# Fitting a helical minibinder to a DUF2591 protein

An exposed patch of aromatic side chains poses a problem of fit: a binder must cover the rings closely while accommodating the charges and backbone groups between them. The target here, a DUF2591 domain-containing protein from Pseudomonas, presents such a patch to a 67-residue minibinder. However plausible they look, all the structures and binding effects described here are computed, not measured.

Target sequence: MTDLIEVKTADLAGEALNWAVAVVAHGKVYVYPDGGLCPPEGTVSMNDDDGTLWVNSGGFHPKDQWAPSTNWAQGGPLFDEHWPTFSFAEGLVRAEVIVASGQMFSAIGPDYLVAACRAIVAARHGEPINVPKELTP

Starting binder sequence: NSSSSSSSSSESSEEREMRIIKRFIRQLEEMIEYLEKSGSKWKNPEYGEKLKENALEELKILKEIAS

Computed backbone of the complex, before any changes:
């Protein structure tokens, strides 16, 4: 069992942010290898040995490292699902996500992907989020 | 040597602002390139198109400032 630590969405960065996005996108992060079974294609697994995150291929080998906060091919589809809007604030990017109730969640980050990922996690999971300790600095 | 010290403080607020603007330009260019490749395949292509149009307008403004 991996130790979890409580993190505010505004403080999510790197692998912790990527993990949190996978929880929002897929409901869970799988443990890899999953008892010899292959997790569903397109979902995310954490390698329990070193805390790295991987996109499942549907086969034995992952296709890519999972990094939606830095990789547009992975983070971009989240925009289609959650429709962030953007502005610039104090030299940083602000992202805003509005949920069905009309409530607005906002976050800032050094770029569009980080800001959007943080806002999406805040909007869809809420604060705080428990993340594996291995994924934090 | 005061010139070594002034080099660490020689970045004026104007120079810092220009670095930030150039960073935003590159970030906008990355997003626009992604949207041109992928946005038409989204479930909501109207959102993708509007996002790209807004990004292009912002890019134009920032490039003018940086020129």
């Amino acid at each position: 069992m991996t130790d979890l630590i409580e993190v505010k969405t505004a403080d999510l960065a790197g692998e912790a942010l990527n993990w949190a996005v996978a929880v929002v996108a897929h409901g869970k992060v799988y443990v890899y290898p999953d008892g010899g079974l292959c997790p569903p294609e397109g979902t995310v697994s954490m390698n329990d040995d070193d805390g790295t995150l991987w996109v499942n291929s549907g086969g034995f080998h992952p296709k890519d490292q999972w990094a939606p906060s830095t990789n547009w091919a992975q983070g971009g589809p989240l925009f289609d699902e959650h429709w962030p809007t953007f502005s610039f604030a104090e030299g940083l990017v602000r992202a805003e996500v509005i949920v069905a109730s009309g409530q607005m969640f906002s976050a800032i980050g050094p770029d569009y992907l980080v800001a959007a990922c943080r806002a999406i996690v805040a909007a869809r999971h809420g604060e705080p989020i428990n993340v594996p300790k291995e994924l934090t600095p | 040597n005061s010139s070594s010290s002034s080099s660490s403080s020689s970045e004026s607020s104007e120079e810092r602002e220009m670095r930030i603007i150039k960073r935003f330009i590159r970030q906008l260019e990355e997003m626009i390139e992604y949207l041109e490749k992928s946005g038409s395949k989204w479930k909501n292509p109207e959102y993708g198109e509007k996002l790209k149009e807004n990004a292009l307008e912002e890019l134009k403004i920032l490039k003018e400032i940086a020129s």

The target's Trp72, Phe79 and Tyr112 lie in helices, Phe86 and Phe88 in strands, and Trp83 in a loop. The binder meets them with two helices and the loop between. Below, residues numbered above 67 belong to the target and all others to the binder. Each trial is compared with the baseline, the best design so far.

## Trial 1: F24M and L62F

F24M with L62F is predicted to be a neutral change. In the binder's first helix, Phe24 lies against the target's Phe88, Gly91 and Leu92, and methionine keeps all but Leu92. In the second helix, Phe62 rests on Phe88, which leucine only grazed. Gains and losses may cancel, and the baseline stays.

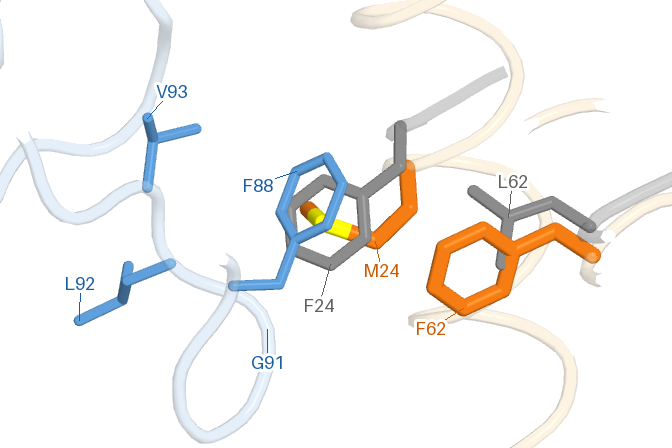
F24M and L62F near the target's Phe88, Gly91, Leu92 and Val93, with old side chains gray, new ones orange and target residues blue. Here and below, any dashes link polar atoms that lie close in one sampled model; some don't hold up in repeat predictions, and the text doesn't count them.

## Trial 2: F24W and Y34V

With F24W and Y34V, predicted affinity falls far below the baseline. The variant cannot be placed reliably on the target. Tryptophan may be too bulky beside Phe88, or valine too short to replace Tyr34, which covers Trp72 and Gly76 from the first helix.

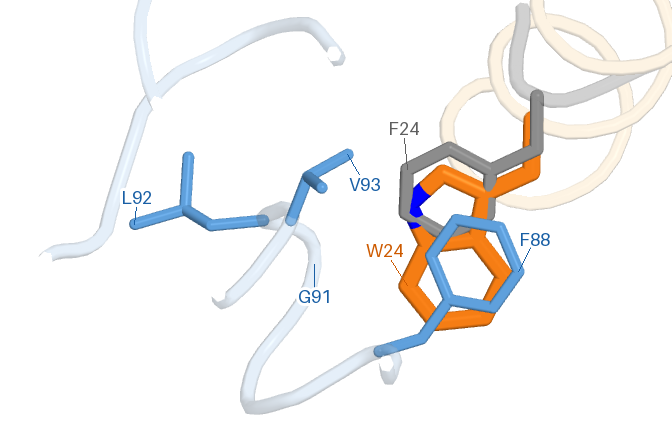
F24W with the target's Phe88, Gly91, Leu92 and Val93.

## Trial 3: R23I, E30V and N44I

R23I, E30V and N44I give what is likely a much poorer binder, by prediction. Ile23 gives up arginine's hydrogen bond to the backbone of the target's Gly91. In the binder's loop, Ile44 still touches Trp83, but its backbone no longer bonds to Asp80. Val30 makes fuller contact with Trp72, apparently too little to repay the lost polar contacts.

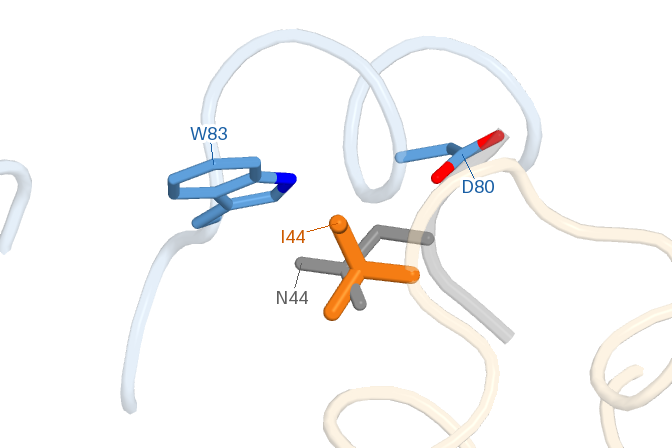
N44I beside the target's Asp80 and Trp83.

## Trial 4: W42K and L51Y

Next to the baseline, the W42K, L51Y variant is predicted to bind far worse. Trp42 lies against Phe79 and Asp80; lysine forms a salt bridge with Asp80 but leaves Phe79. Tyr51, in the second helix, trades leucine's contact with Phe86 for a hydrogen bond to the backbone of Pro84.

The backbones of Lys43 and Asn44 also lose their bonds to Asp80. The new polar contacts seem a poor exchange for the original fit.

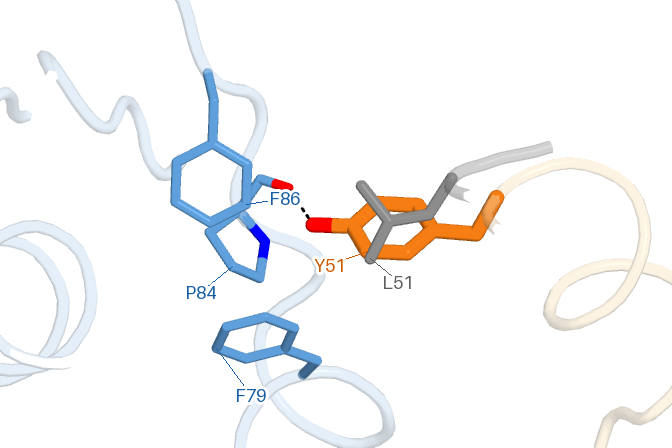
L51Y with the target's Phe79, Pro84 and Phe86.

## Trial 5: M31F and N44S

Predicted affinity for the M31F, N44S variant stays about the same. Met31, in the first helix, touches Trp72 and Tyr112. Phenylalanine also reaches Phe79, although Leu51 loses that ring. Ser44 preserves both the backbone bond to Asp80 and the contact with Trp83, so neither requires asparagine. The baseline is unchanged.

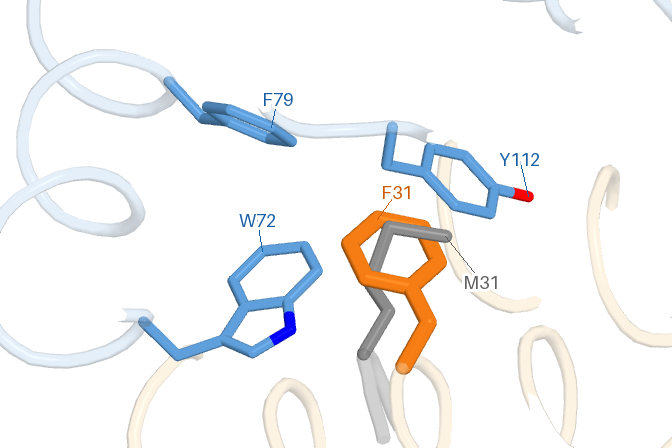
M31F among the target's Trp72, Phe79 and Tyr112.

## Trial 6: N44A and L51V

N44A with L51V probably makes a much worse binder, according to the prediction. Ala44 keeps asparagine's contacts, whereas Val51 makes no stable contact where leucine reached Phe79 and Phe86. The shorter side chain at 51 is therefore the likelier cause, though it is not tested alone.

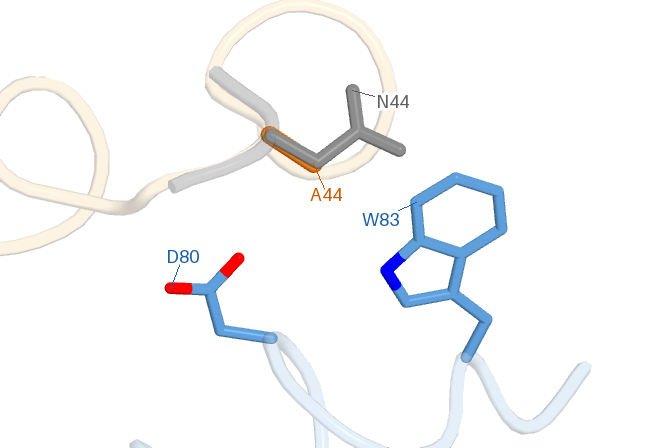
N44A beside the target's Asp80 and Trp83.

## Trial 7: R23Y, W42G and N44I

The R23Y, W42G, N44I variant has sharply lower computed affinity than the baseline. Tyr23 exchanges the Gly91 hydrogen bond for one to Asp111. Gly42, lacking a side chain, abandons Phe79 and only brushes Asp80, and the backbone bonds from positions 43 and 44 disappear. A loosened loop is a plausible explanation.

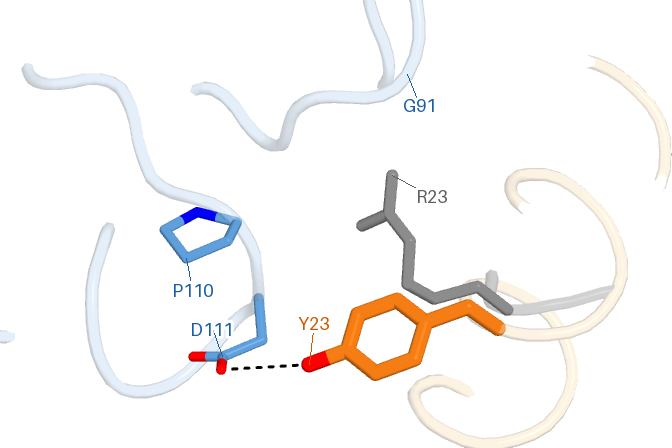
R23Y near the target's Gly91, Pro110 and Asp111.

## Trial 8: F24Y and Y47P

F24Y and Y47P leave the binder on par with the baseline in predicted affinity. Tyr24 loses Leu92 but keeps Phe88 and Gly91, adding a hydrogen bond to the latter's backbone. In the second helix, Pro47 retains Trp83 while giving up tyrosine's contact with Phe79 and its bond to the Pro84 backbone. Proline may be tolerated because it sits near the start of the helix. Neither change is kept.

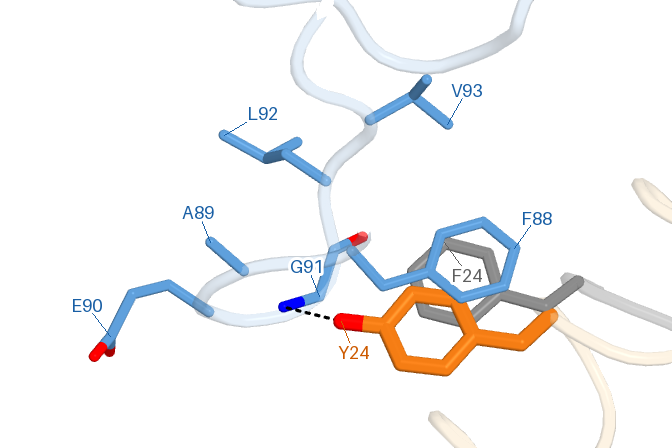
F24Y along the target's Phe88, Ala89, Glu90, Gly91, Leu92 and Val93.

## Trial 9: F24D, M31Y and N44D

The F24D, M31Y, N44D variant is expected to bind much worse than the baseline. No trustworthy complex emerges, so chemistry alone must guide interpretation. Asp24 brings charge to a nonpolar patch, Tyr31 brings a hydroxyl among aromatic rings, and Asp44 could repel the target's Asp80. Any of these might be responsible.

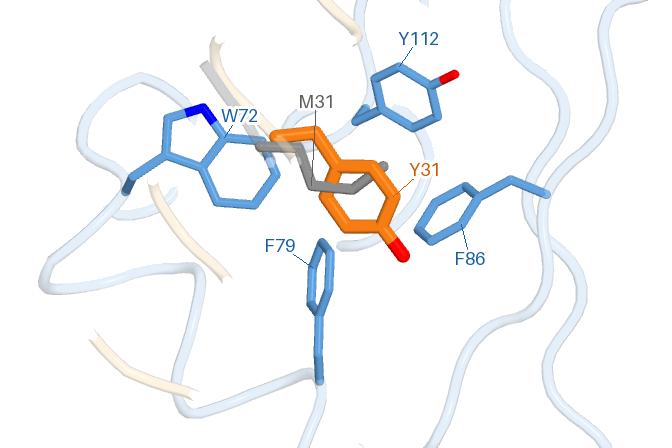
M31Y, laid onto the earlier design's pose, with the target's Trp72, Phe79, Phe86 and Tyr112.

## Trial 10: R23V, M31R and Y34K

Predicted affinity for the R23V, M31R, Y34K variant drops steeply. Again the binding arrangement is uncertain. Valine cannot supply arginine's side-chain hydrogen bond, and both Met31 and Tyr34, which cover Trp72, become charged. Burying those charges would probably be costly.

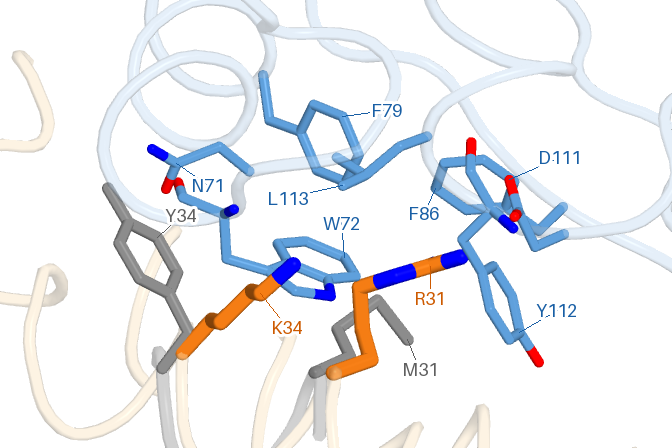
M31R and Y34K, laid onto the earlier design's pose, near the target's Trp72, Phe79, Phe86 and Tyr112.

## Trial 11: F24M and M31F

F24M with M31F is predicted to make a better binder. Met24 keeps Phe88 and Gly91 but not Leu92. Phe31 adds Phe79 and Phe86 to methionine's contacts with Trp72 and Tyr112, suggesting that a flat, nonpolar ring fills this aromatic hollow well.

Each change appeared earlier in a neutral pair, so neither earns the credit alone. Both are carried into the new baseline.

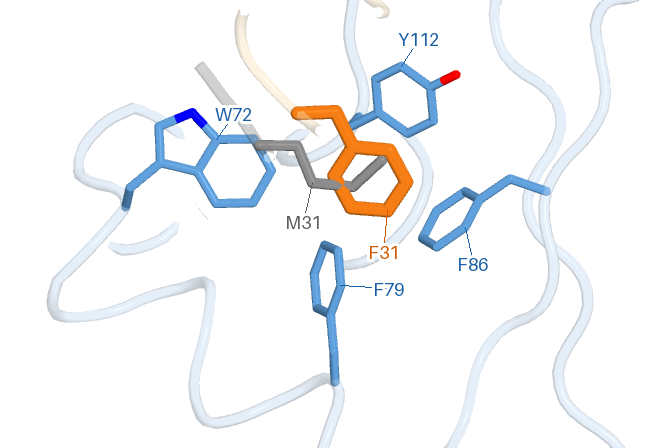
M31F among the target's Trp72, Phe79, Phe86 and Tyr112.

## Trial 12: M24R and L51Q

With M24R and L51Q, computed affinity is greatly decreased relative to the new baseline. Arg24 stays against Phe88 but loses Gly91, and Gln51 merely skims Pro84 and Phe86, where leucine sat firmly against Phe86. Both changes put polar groups on largely nonpolar surface, which likely explains the loss.

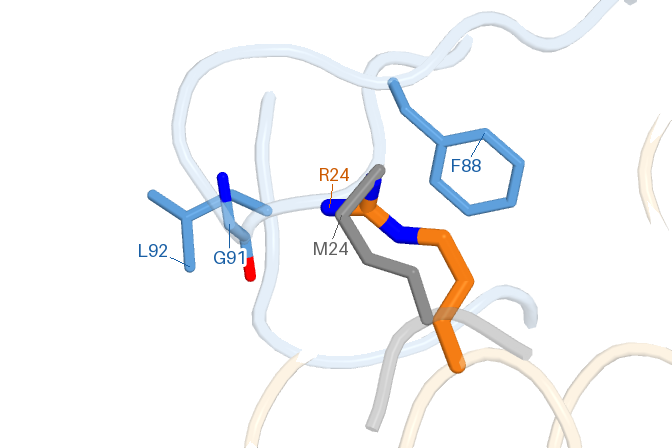
M24R near the target's Phe88, Gly91 and Leu92.

## Trial 13: E30L, F31I and Y47M

E30L, F31I and Y47M yield a far poorer binder in the prediction. The complex is too uncertain to read new contacts. Leucine cannot make the hydrogen bond that Glu30 forms with Trp72 in this baseline, nor methionine the one from Tyr47 to Pro84. Isoleucine may also be too short to span the hollow that Phe31 fills.

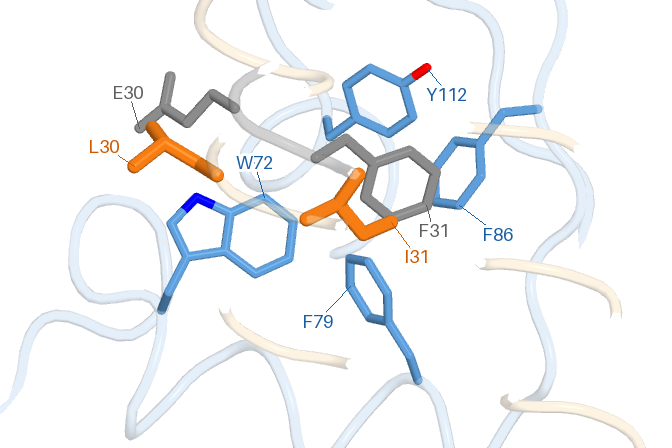
F31I and E30L with the target's Trp72, Phe79, Phe86 and Tyr112.

## Trial 14: L51A and L62G

Next to the baseline, the L51A, L62G variant is modelled as binding worse. Ala51 no longer reaches Phe86, Gly62 loses a faint contact with Phe88, and Glu58 also leaves Phe88. The second helix appears to lose its hold on the target's strand residues. The contacts do not explain why the decline is milder than with Val51.

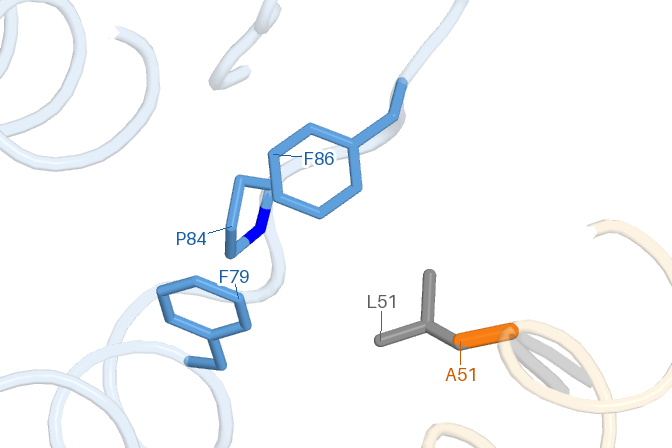
L51A with the target's Phe79, Pro84 and Phe86.

## Trial 15: Q27V, L28H and E53S

Predicted affinity for the Q27V, L28H, E53S variant goes up. In the first helix, Val27 stays against Asp111 and Tyr112 but drops glutamine's hydrogen bond to the Pro110 backbone. Leu28 touches Phe88 in this baseline; histidine keeps that contact, reaches Tyr112 and hydrogen-bonds to it. Position 53 has no stable target contact before or after.

A ring that also hydrogen-bonds seems well suited to a tyrosine, though no variant isolates it. Met24 loses Phe88 and Phe31 loses Phe86, yet all three changes enter the baseline.

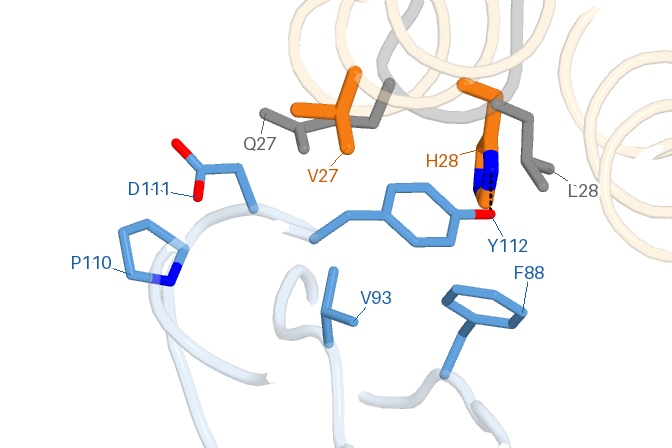
Q27V and L28H near the target's Phe88, Pro110, Asp111 and Tyr112.

## Trial 16: S7P and S10G

S7P with S10G is probably a neutral change for predicted binding. Both lie in the binder's serine-rich N-terminal tail and make no lasting target contact in either form. Altering flexibility there appears to matter little, and the baseline stands.

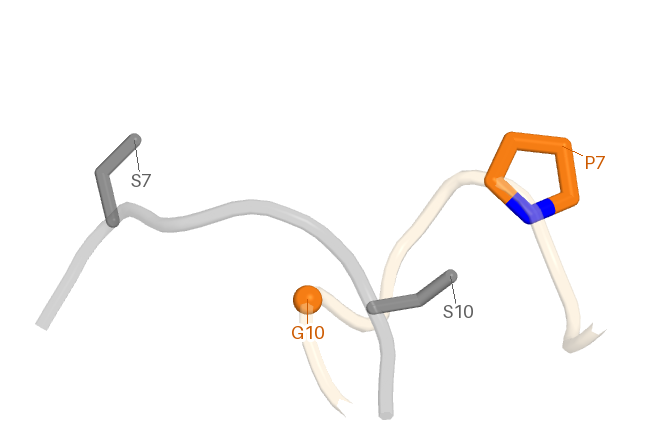
S7P and S10G, with the old binder laid onto the new pose and no target residue close enough to draw.

## Trial 17: S4E and S5N

The S4E, S5N variant roughly matches the baseline in computed affinity. The added charge and amide sit in the same tail and engage the target no more than the serines did. They are not kept.

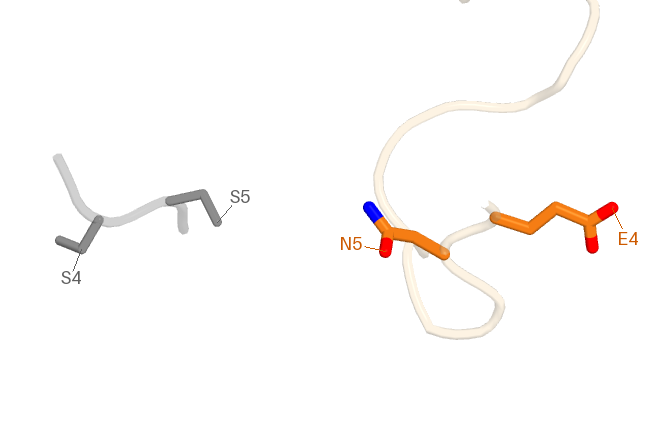
S4E and S5N, with the old binder laid onto the new pose and no target residue near enough to show.

## The resulting design

The best design is that of trial 15, carrying F24M, Q27V, L28H, M31F and E53S. It is predicted to bind better than the start, with a confidently modelled interface.

Final binder sequence: NSSSSSSSSSESSEEREMRIIKRMIRVHEEFIEYLEKSGSKWKNPEYGEKLKSNALEELKILKEIAS

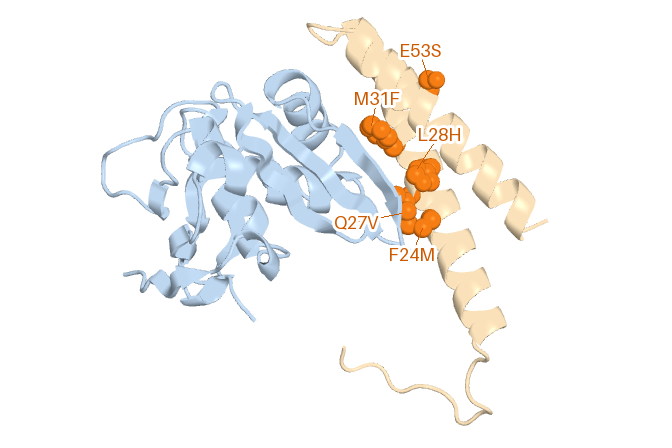
The whole final complex, with the target pale blue, the binder pale orange and side chains that differ from the start as orange spheres.

## What this target wants from a binder

The predictions favor close, mostly nonpolar cover of the target's rings. On the binder's first helix, Phe31 sits among Trp72, Phe79 and Tyr112, with Tyr34 covering Trp72 and Gly76. Compact Val27 and hydrogen-bonding His28 meet Tyr112. Position 24 accepts methionine, phenylalanine or tyrosine, and Arg23 bonds to the backbone of Gly91 and Pro110.

In the loop, they favor Trp42 against Phe79 and backbone bonds from positions 43 and 44 to Asp80, which asparagine, serine or alanine at 44 can preserve. On the second helix, Leu51 covers Phe86, and every variant replacing it fares worse. Tyr47 and Glu58 complete the interface, though proline at 47 is tolerated in one pairing.

Because the changes come in groups, the warnings are inferences. The predictions argue against charge at 24, 31 or 34, tryptophan at 24, isoleucine at 31 or 44, and giving up Trp42 or Leu51, even for a new salt bridge or hydrogen bond.